Nanobody design against a DUF2769 domain-containing protein from Methanomicrobiales

Target sequence: MDKFTEMREKMDKMPAEEKEQAMIKNRSMCICGECPTYSSCMKEKDELLYCLNGKSVCPAVMKGCICPTCPVTGMMGLGKAYYCARGSEQELRGK

Starting nanobody, numbered sequentially along the chain: QVQLQESGGGLVQAGGSLRLSCAASGTTLSRNIVGWYRQAPGKEREFVATIRRNGITFYADSVKGRFTISRDNAKNTVYLQMNSLKPEDTAVYYCAVADVSYGYDPDGNVYWGQGTQVTVSS

In silico complex, binder last:
């Protein structure tokens, strides 16, 4: 079982309180706010965790991607780029 | 052009220690997010540790308390101190940096080293 599938199944079964704590931890580790593609629109909307949540509602101009060095994508076994412009890992896998 | 070279790997007995080095040229590691990853034969590449530009670190649960990532800005080098090594730590260890100086890359702007083998015997 790959790491992403294992972690997704675990998260799907979490009670709401545990999901909230996991989200707080994930947001603290997220580096999207330091990425050159992260725009003022994205900052104003307080968007993070595109790899898990899906693409930004803001127009995204691809100016470079640092996702492979992110603790969140590293812990989840994620290898794709530009989630903010393309969609979440699950969406890009076609699920 | 960005180049990363890992060193410091080798054979060590369980319970032992190693320090890996990642020396960089063509990029300034202190201005970027730098990480260590590992891959055992037949397995997916696994996150080990990162160090952010402001010096904050994060570790995979499997290595927390045993491994320490650090940076020497004067040498443009990032280290991974590995203590209390276990056979399951056996892998090729890679360092990686994101450098966006060279513009858009649809697969991301991450550069990897060649890797250094760490083998932990029981």
């Amino acid at each position: 079982m790959d790491k992403f599938t294992e972690m997704r199944e675990k998260m799907d079964k979490m009670p709401a309180e545990e999901k909230e704590q996991a989200m707080i931890k994930n947001r603290s580790m997220c580096i999207c706010g330091e990425c050159p593609t992260y725009s003022s629109c994205m900052k104003e909307k307080d968007e993070l965790l595109y790899c898990l949540n899906g693409k930004s509602v803001c127009p995204a101009v691809m100016k470079g991607c640092i996702c492979p060095t992110c603790p969140v994508t590293g812990m989840m076994g994620l290898g794709k780029a530009y989630y903010c412009a393309r969609g979440s890992e699950q969406e890009l896998r076609g699920k | 052009q960005v180049q990363l070279q890992e060193s410091g790997g080798g054979l060590v007995q369980a319970g032992g220690s190693l320090r890996l080095s990642c020396a960089a040229s063509g990029t300034t590691l202190s201005r970027n997010i730098v990480g260590w990853y590992r891959q055992a034969p037949g397995k997916e590449r696994e996150f080990v540790a990162t160090i952010r530009r402001n010096g904050i670190t994060f570790y995979a649960d499997s290595v927390k308390g045993r491994f320490t990532i650090s940076r020497d800005n004067a040498k443009n080098t990032v280290y991974l101190q590995m203590n209390s090594l276990k056979p399951e730590d056996t892998a090729v260890y890679y360092c990686a940096v994101a450098d966006v100086s060279y513009g858009y890359d649809p697969d991301g702007n991450v550069y990897w080293g060649q890797g250094t083998q760490v083998t932990v015997s029981s």

All structures and binding changes here were predicted by computation, not measured.

Round 1. For the variant with R to Y at position 52 and F to L at position 58, binding probably deteriorated. R52 had lain against target I31 and formed a salt bridge with E34, while F58 had covered target M29 and P71. The variant could not be placed reliably, so the cause was unclear. The starting sequence remained the working design.

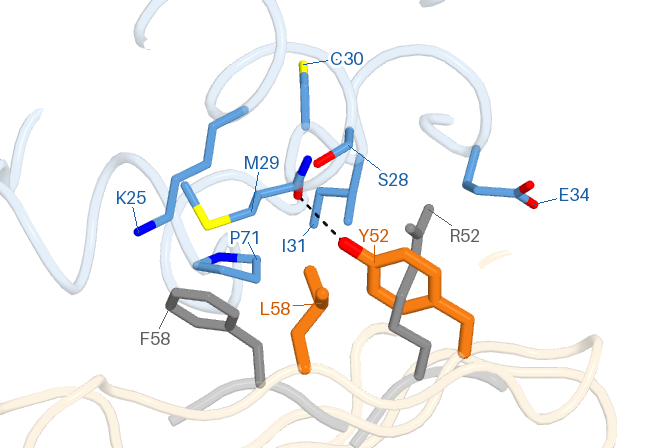
R52Y and F58L near target M29, I31, E34 and P71, with old side chains gray, new ones orange and target residues blue. Here and below, any dashes link polar atoms that lie close in one sampled model; the text goes by what most predictions agree on, which may be fewer bonds.

Round 2. Given V to Q at position 97, the binder was predicted to bind worse. V97, in CDR3, had only grazed target T69, and no dependable pose emerged to explain the loss. V97 stayed.

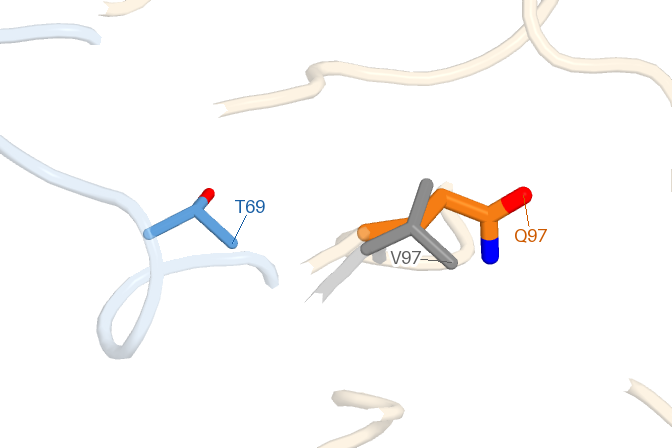
V97Q beside target T69.

Round 3. Within CDR2, R to L at position 52 greatly increased predicted affinity. Leucine gave up the salt bridge to target E34, kept I31 and reached P71, which binder F47 no longer touched. A compact nonpolar side chain apparently suited this hydrophobic patch better than a long charged one. This became the working design.

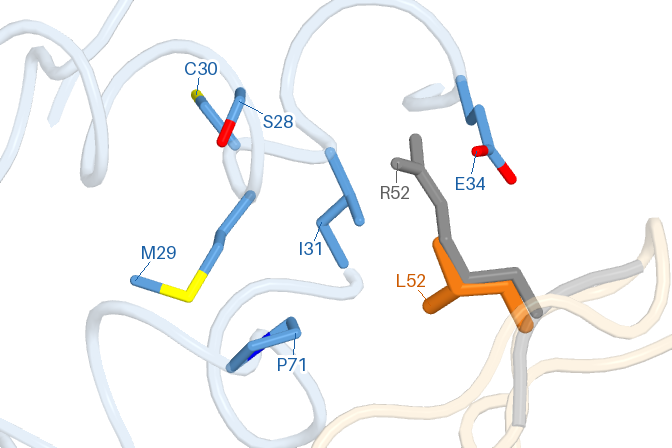
R52L with target I31, E34 and P71.

Round 4. Following D to G at position 107, G to R at position 108 and V to T at position 110, predicted binding was reduced. Positions 107 and 108 lost their faint contacts around target A81, and T110 held target P68 but not T69. Backbone hydrogen bonds from binder D105 to target Y82 and from binder N109 to target C65 also disappeared, suggesting a disturbed CDR3. None of the replacements was kept.

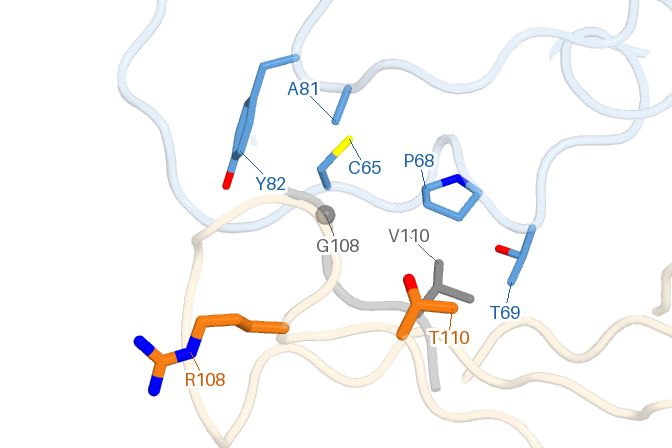
V110T and G108R near target C65, P68, T69, A81 and Y82.

Round 5. The G to R replacement at position 103 seemed to hurt predicted binding. Glycine had made no lasting contact, and arginine only brushed target K63. Meanwhile binder I33, T50 and V100 lost their packing against target T69, P71 and G64, respectively. The working design was unchanged.

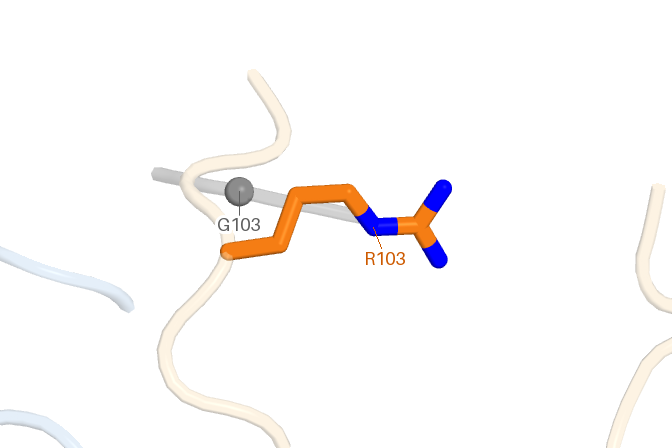
G103R, with the old binder overlaid on the new pose and no target residue near enough to draw.

Round 6. For the variant with F to E at position 58, Y to R at position 104 and D to N at position 107, binding probably deteriorated sharply. F58 had rested on target M29 and P71, and Y104 on target M62 and Y82, whereas D107 had been marginal. Putting charges on those largely nonpolar surfaces may have been costly, but no reliable pose was available to check. All three were discarded.

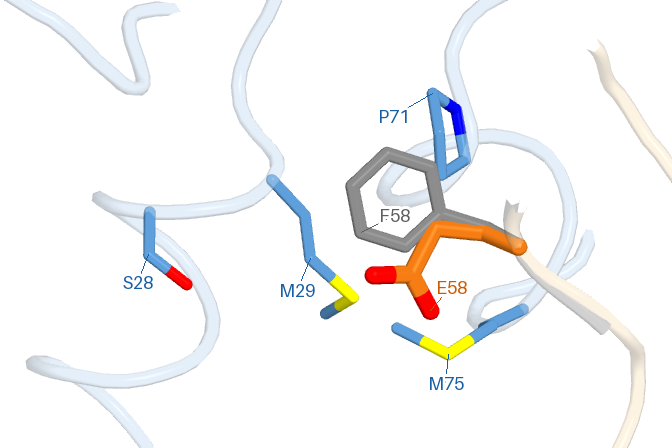
F58E near target S28, M29, P71 and M75.

Round 7. Given A to I at position 96, Y to P at position 102 and G to R at position 103, the binder was expected to bind better. The pose shifted. Alanine had scarcely reached target T69, but the larger I96 packed against both P68 and T69. Positions 102 and 103 had lacked stable contacts; now P102 met target P36 and K63, and R103 lay against target G64 and formed a backbone hydrogen bond with K63. Since R103 alone had been unfavorable, it either needed its partners or was outweighed by them. All three entered the working design.

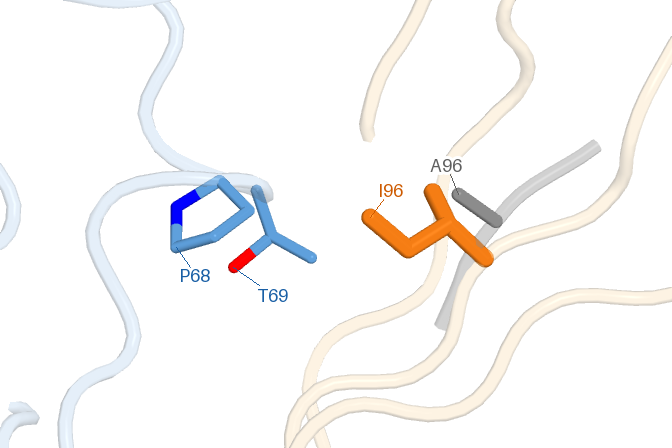
A96I beside target P68 and T69.

Round 8. Within CDR3, D to Q at position 99, P to V at position 106 and V to E at position 110 decreased predicted affinity. P106 had packed against target M62 and Y82 and hydrogen-bonded to Y82 through its backbone; valine retained only a glancing contact with Y82. Position 99 stayed peripheral, and E110 still met target P68, placing a charge beside a nonpolar ring. Either the lost contacts or that charge could have contributed. The set was dropped.

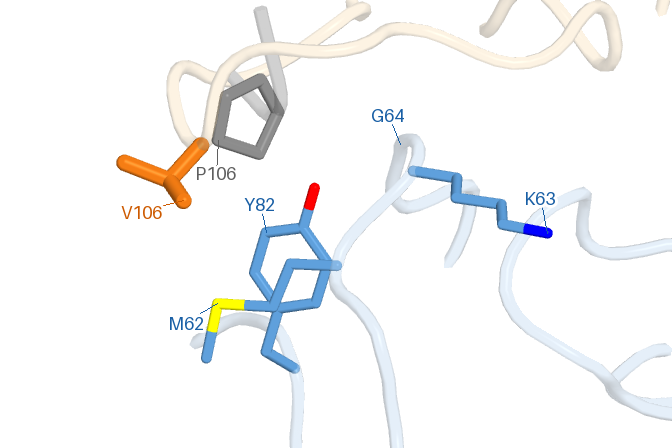
P106V near target M62, K63, G64 and Y82.

Round 9. Following S to T at position 101 and N to I at position 109, predicted binding was enhanced. T101 skimmed target P36 and K63 just as serine had. N109 had touched target G64 and hydrogen-bonded to the C65 backbone, yet isoleucine made no lasting contact. The gain may have been indirect: binder D105 acquired a backbone hydrogen bond with target M62 and packing against G64, and binder F58 reached target I31. Both replacements joined the working design.

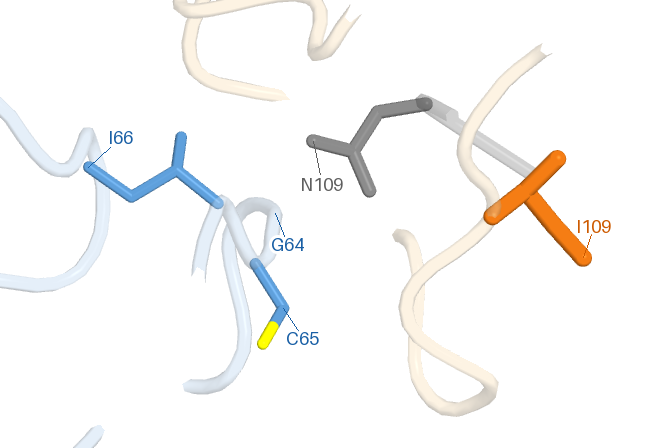
N109I near target G64, C65 and I66.

Round 10. The D to S replacement at position 105 seemed to hurt predicted binding badly. D105 had rested on target G64 and made backbone hydrogen bonds to M62 and Y82, and serine preserved none of this. Because those bonds used the binder's main chain, the aspartate side chain may have served to hold the loop in shape. D105 was retained.

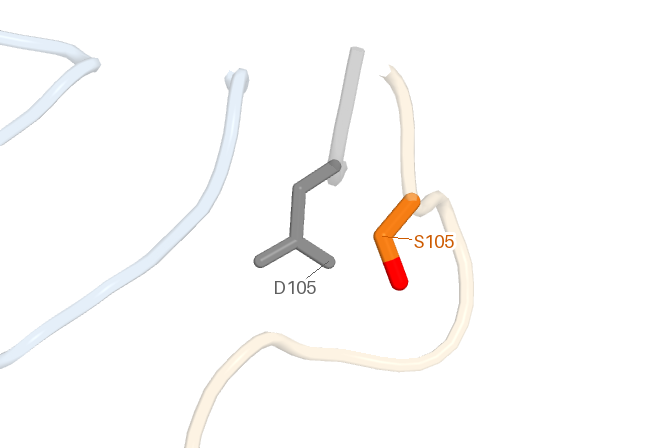
D105S, with the old binder overlaid on the new pose and no target residue within drawing range.

Round 11. For the variant with I to Y at position 33, in CDR1, binding probably deteriorated greatly. Isoleucine had fitted among target I31, I66 and T69. Tyrosine kept the latter two and hydrogen-bonded to the target E34 backbone, but the pose shifted and binder R53 lost its salt bridge to E34. The ring was perhaps too bulky here, and I33 stayed.

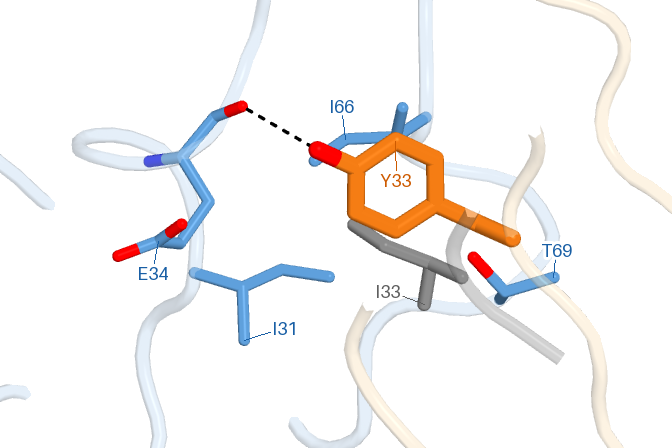
I33Y among target I31, E34, I66 and T69.

Round 12. Given I to L at position 33 and Y to Q at position 104, the binder was predicted to bind far worse. Leucine, like tyrosine, kept target I66 and T69 but missed I31, hinting that isoleucine's branching mattered. Q104 lost the light contact Y104 had with target M62, and binder P102 left target P36 and K63. The two effects could not be separated, and neither replacement was kept.

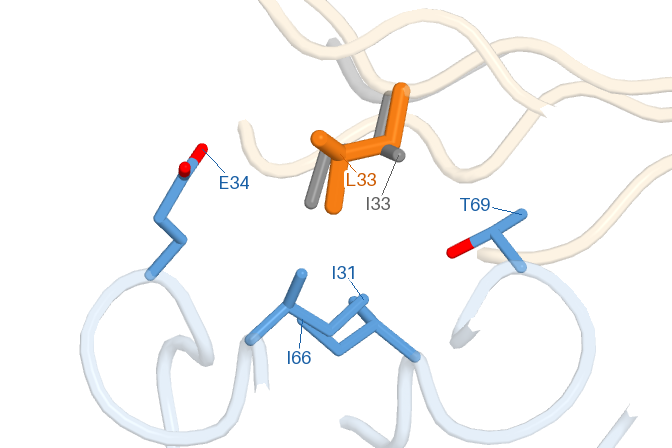
I33L among target I31, E34, I66 and T69.

Round 13. Within the binder, L to M at position 52, F to N at position 58 and P to Y at position 102 greatly decreased predicted affinity. M52 still met target I31, but the smaller, polar N58 lost it while keeping M29 and P71. Y102 abandoned target P36 and K63, and binder K64 came near the like-charged target K25. The working design stood.

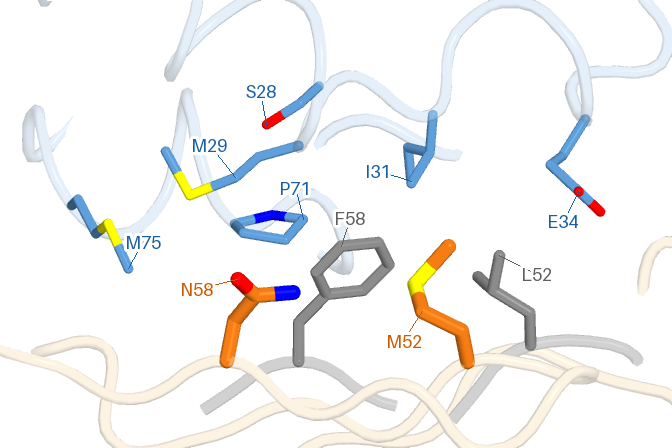
F58N and L52M near target M29, I31, E34 and P71.

Round 14. Following A to W at position 98 and D to P at position 105, predicted binding was sharply reduced. A98 had sat against target I66 and T69, possibly leaving no room for tryptophan. Proline lacks a backbone NH and might have disrupted the bonds D105 made to target M62 and Y82. Without a trustworthy pose these remained guesses, and both replacements were dropped.

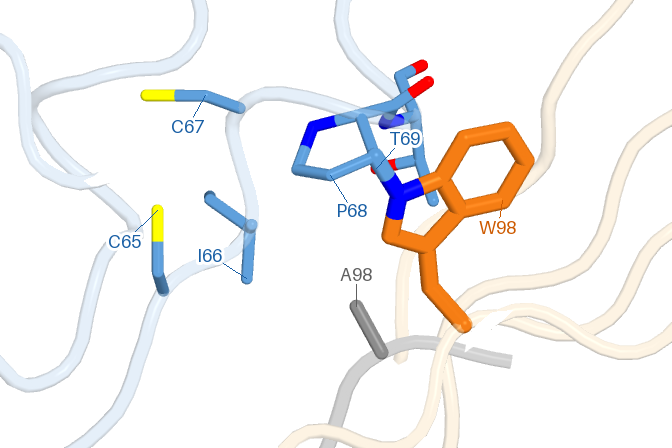
A98W near target I66, P68 and T69.

Round 15. Together, I to A at position 96, V to R at position 100 and D to Y at position 105 seemed to hurt predicted binding severely. R100 formed a salt bridge with target E34, which valine had only grazed. However, A96 no longer reached target P68 or T69, and Y105 lost the backbone bonds to target M62 and Y82. The new charge pair apparently could not compensate, and the set was rejected.

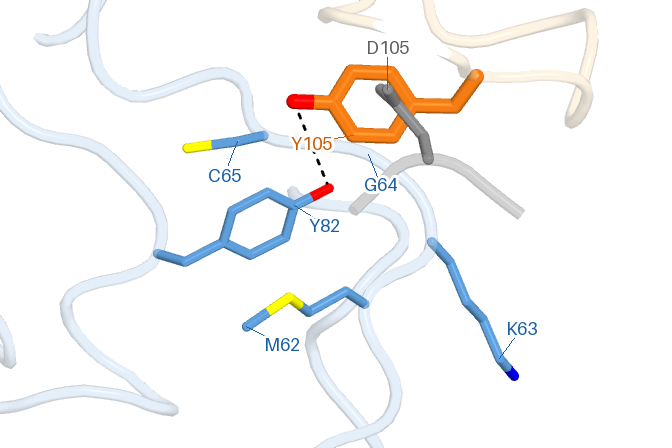
D105Y near target M62, G64 and Y82.

Round 16. For the variant with A to G at position 98 and V to L at position 100, binding probably deteriorated markedly. Without alanine's methyl group, position 98 only brushed target I66 and T69. L100 packed against target I66 more closely than valine had, but binder I33 lost that contact, suggesting that packing was merely redistributed. Neither was adopted.

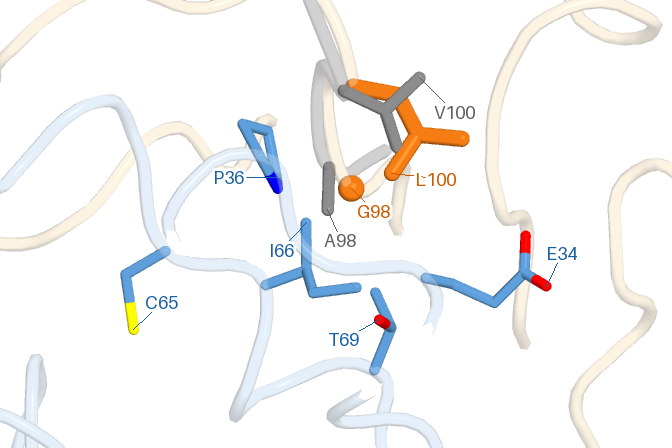
V100L and A98G near target E34, P36, I66 and T69.

Round 17. Given F to M at position 58 and D to N at position 105, the binder was expected to bind much worse. Methionine preserved phenylalanine's contacts with target M29, I31 and P71. N105, though close to aspartate in shape, lost the backbone bonds to target M62 and Y82. This suggested a role for aspartate's charge, although M58 could not be excluded as a cause. Both were discarded.

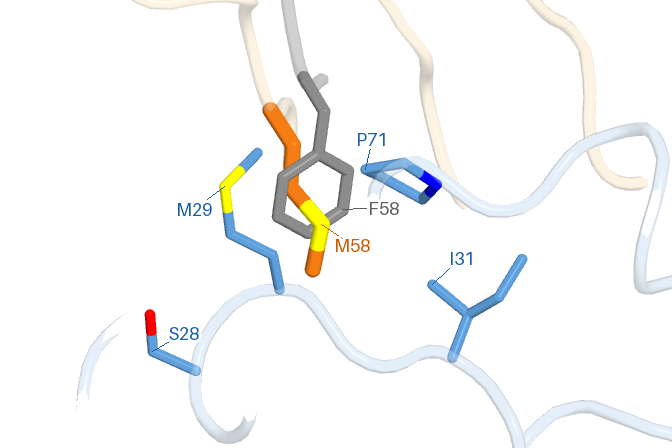
F58M near target M29, I31 and P71.

Round 18. Within CDR3, P to Y at position 102 decreased predicted affinity. Tyrosine lost proline's contacts with target P36 and K63, and neighboring binder R103 lost its backbone bond to K63. Proline's rigid ring probably helped position this stretch of the loop, and it was retained.

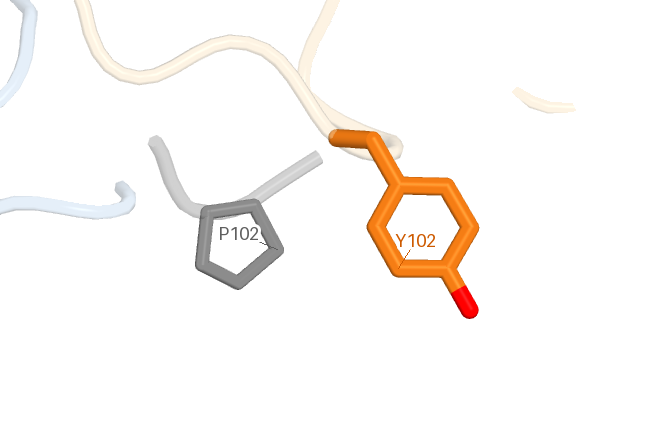
P102Y, with the old binder overlaid on the new pose and no target residue close enough to show.

The best design came from round 9 and carried L52, I96, T101, P102, R103 and I109. It had a confidently modelled interface and was predicted to bind far better than the starting nanobody.

Final sequence: QVQLQESGGGLVQAGGSLRLSCAASGTTLSRNIVGWYRQAPGKEREFVATILRNGITFYADSVKGRFTISRDNAKNTVYLQMNSLKPEDTAVYYCIVADVTPRYDPDGIVYWGQGTQVTVSS

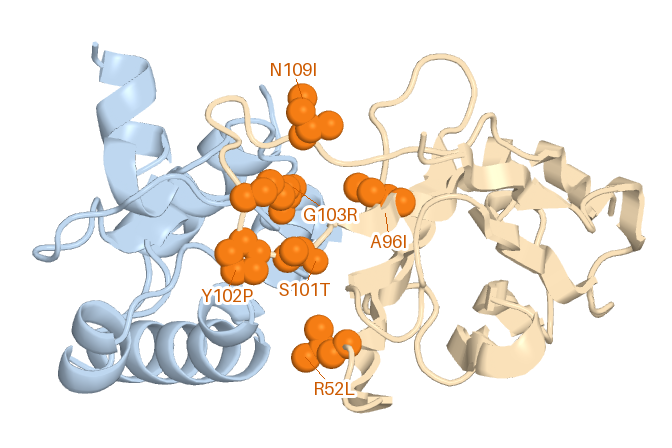
The final complex, with the target pale blue, the binder pale orange and side chains that differ from the start as orange spheres.

Overall, the predictions favored closely fitted nonpolar side chains on the target's hydrophobic surface: binder I33 among target I31, I66 and T69, binder L52 on target I31, and binder F58 across target M29, I31 and P71. Binder I96, A98 and V110 covered target I66, P68 and T69, though their separate contributions were not established. Binder F47 lay on target P71, G74 and M75, binder Y37 and T50 bonded to the target backbone, and binder R53 paired with target E34; these positions were never varied.

The predictions also favored a CDR3 shaped for backbone hydrogen bonding along target M62 to G64 and Y82, with proline at binder position 102 and aspartate at 105. They disfavored arginine at 52, tyrosine at 33 or 102, and glutamine at 97. Every variant that replaced I33, F58, A98 or D105 fared worse, though most carried other replacements too. A salt bridge to target E34 did not by itself make a design better, whereas snug packing and a well-placed loop backbone appeared to count for more.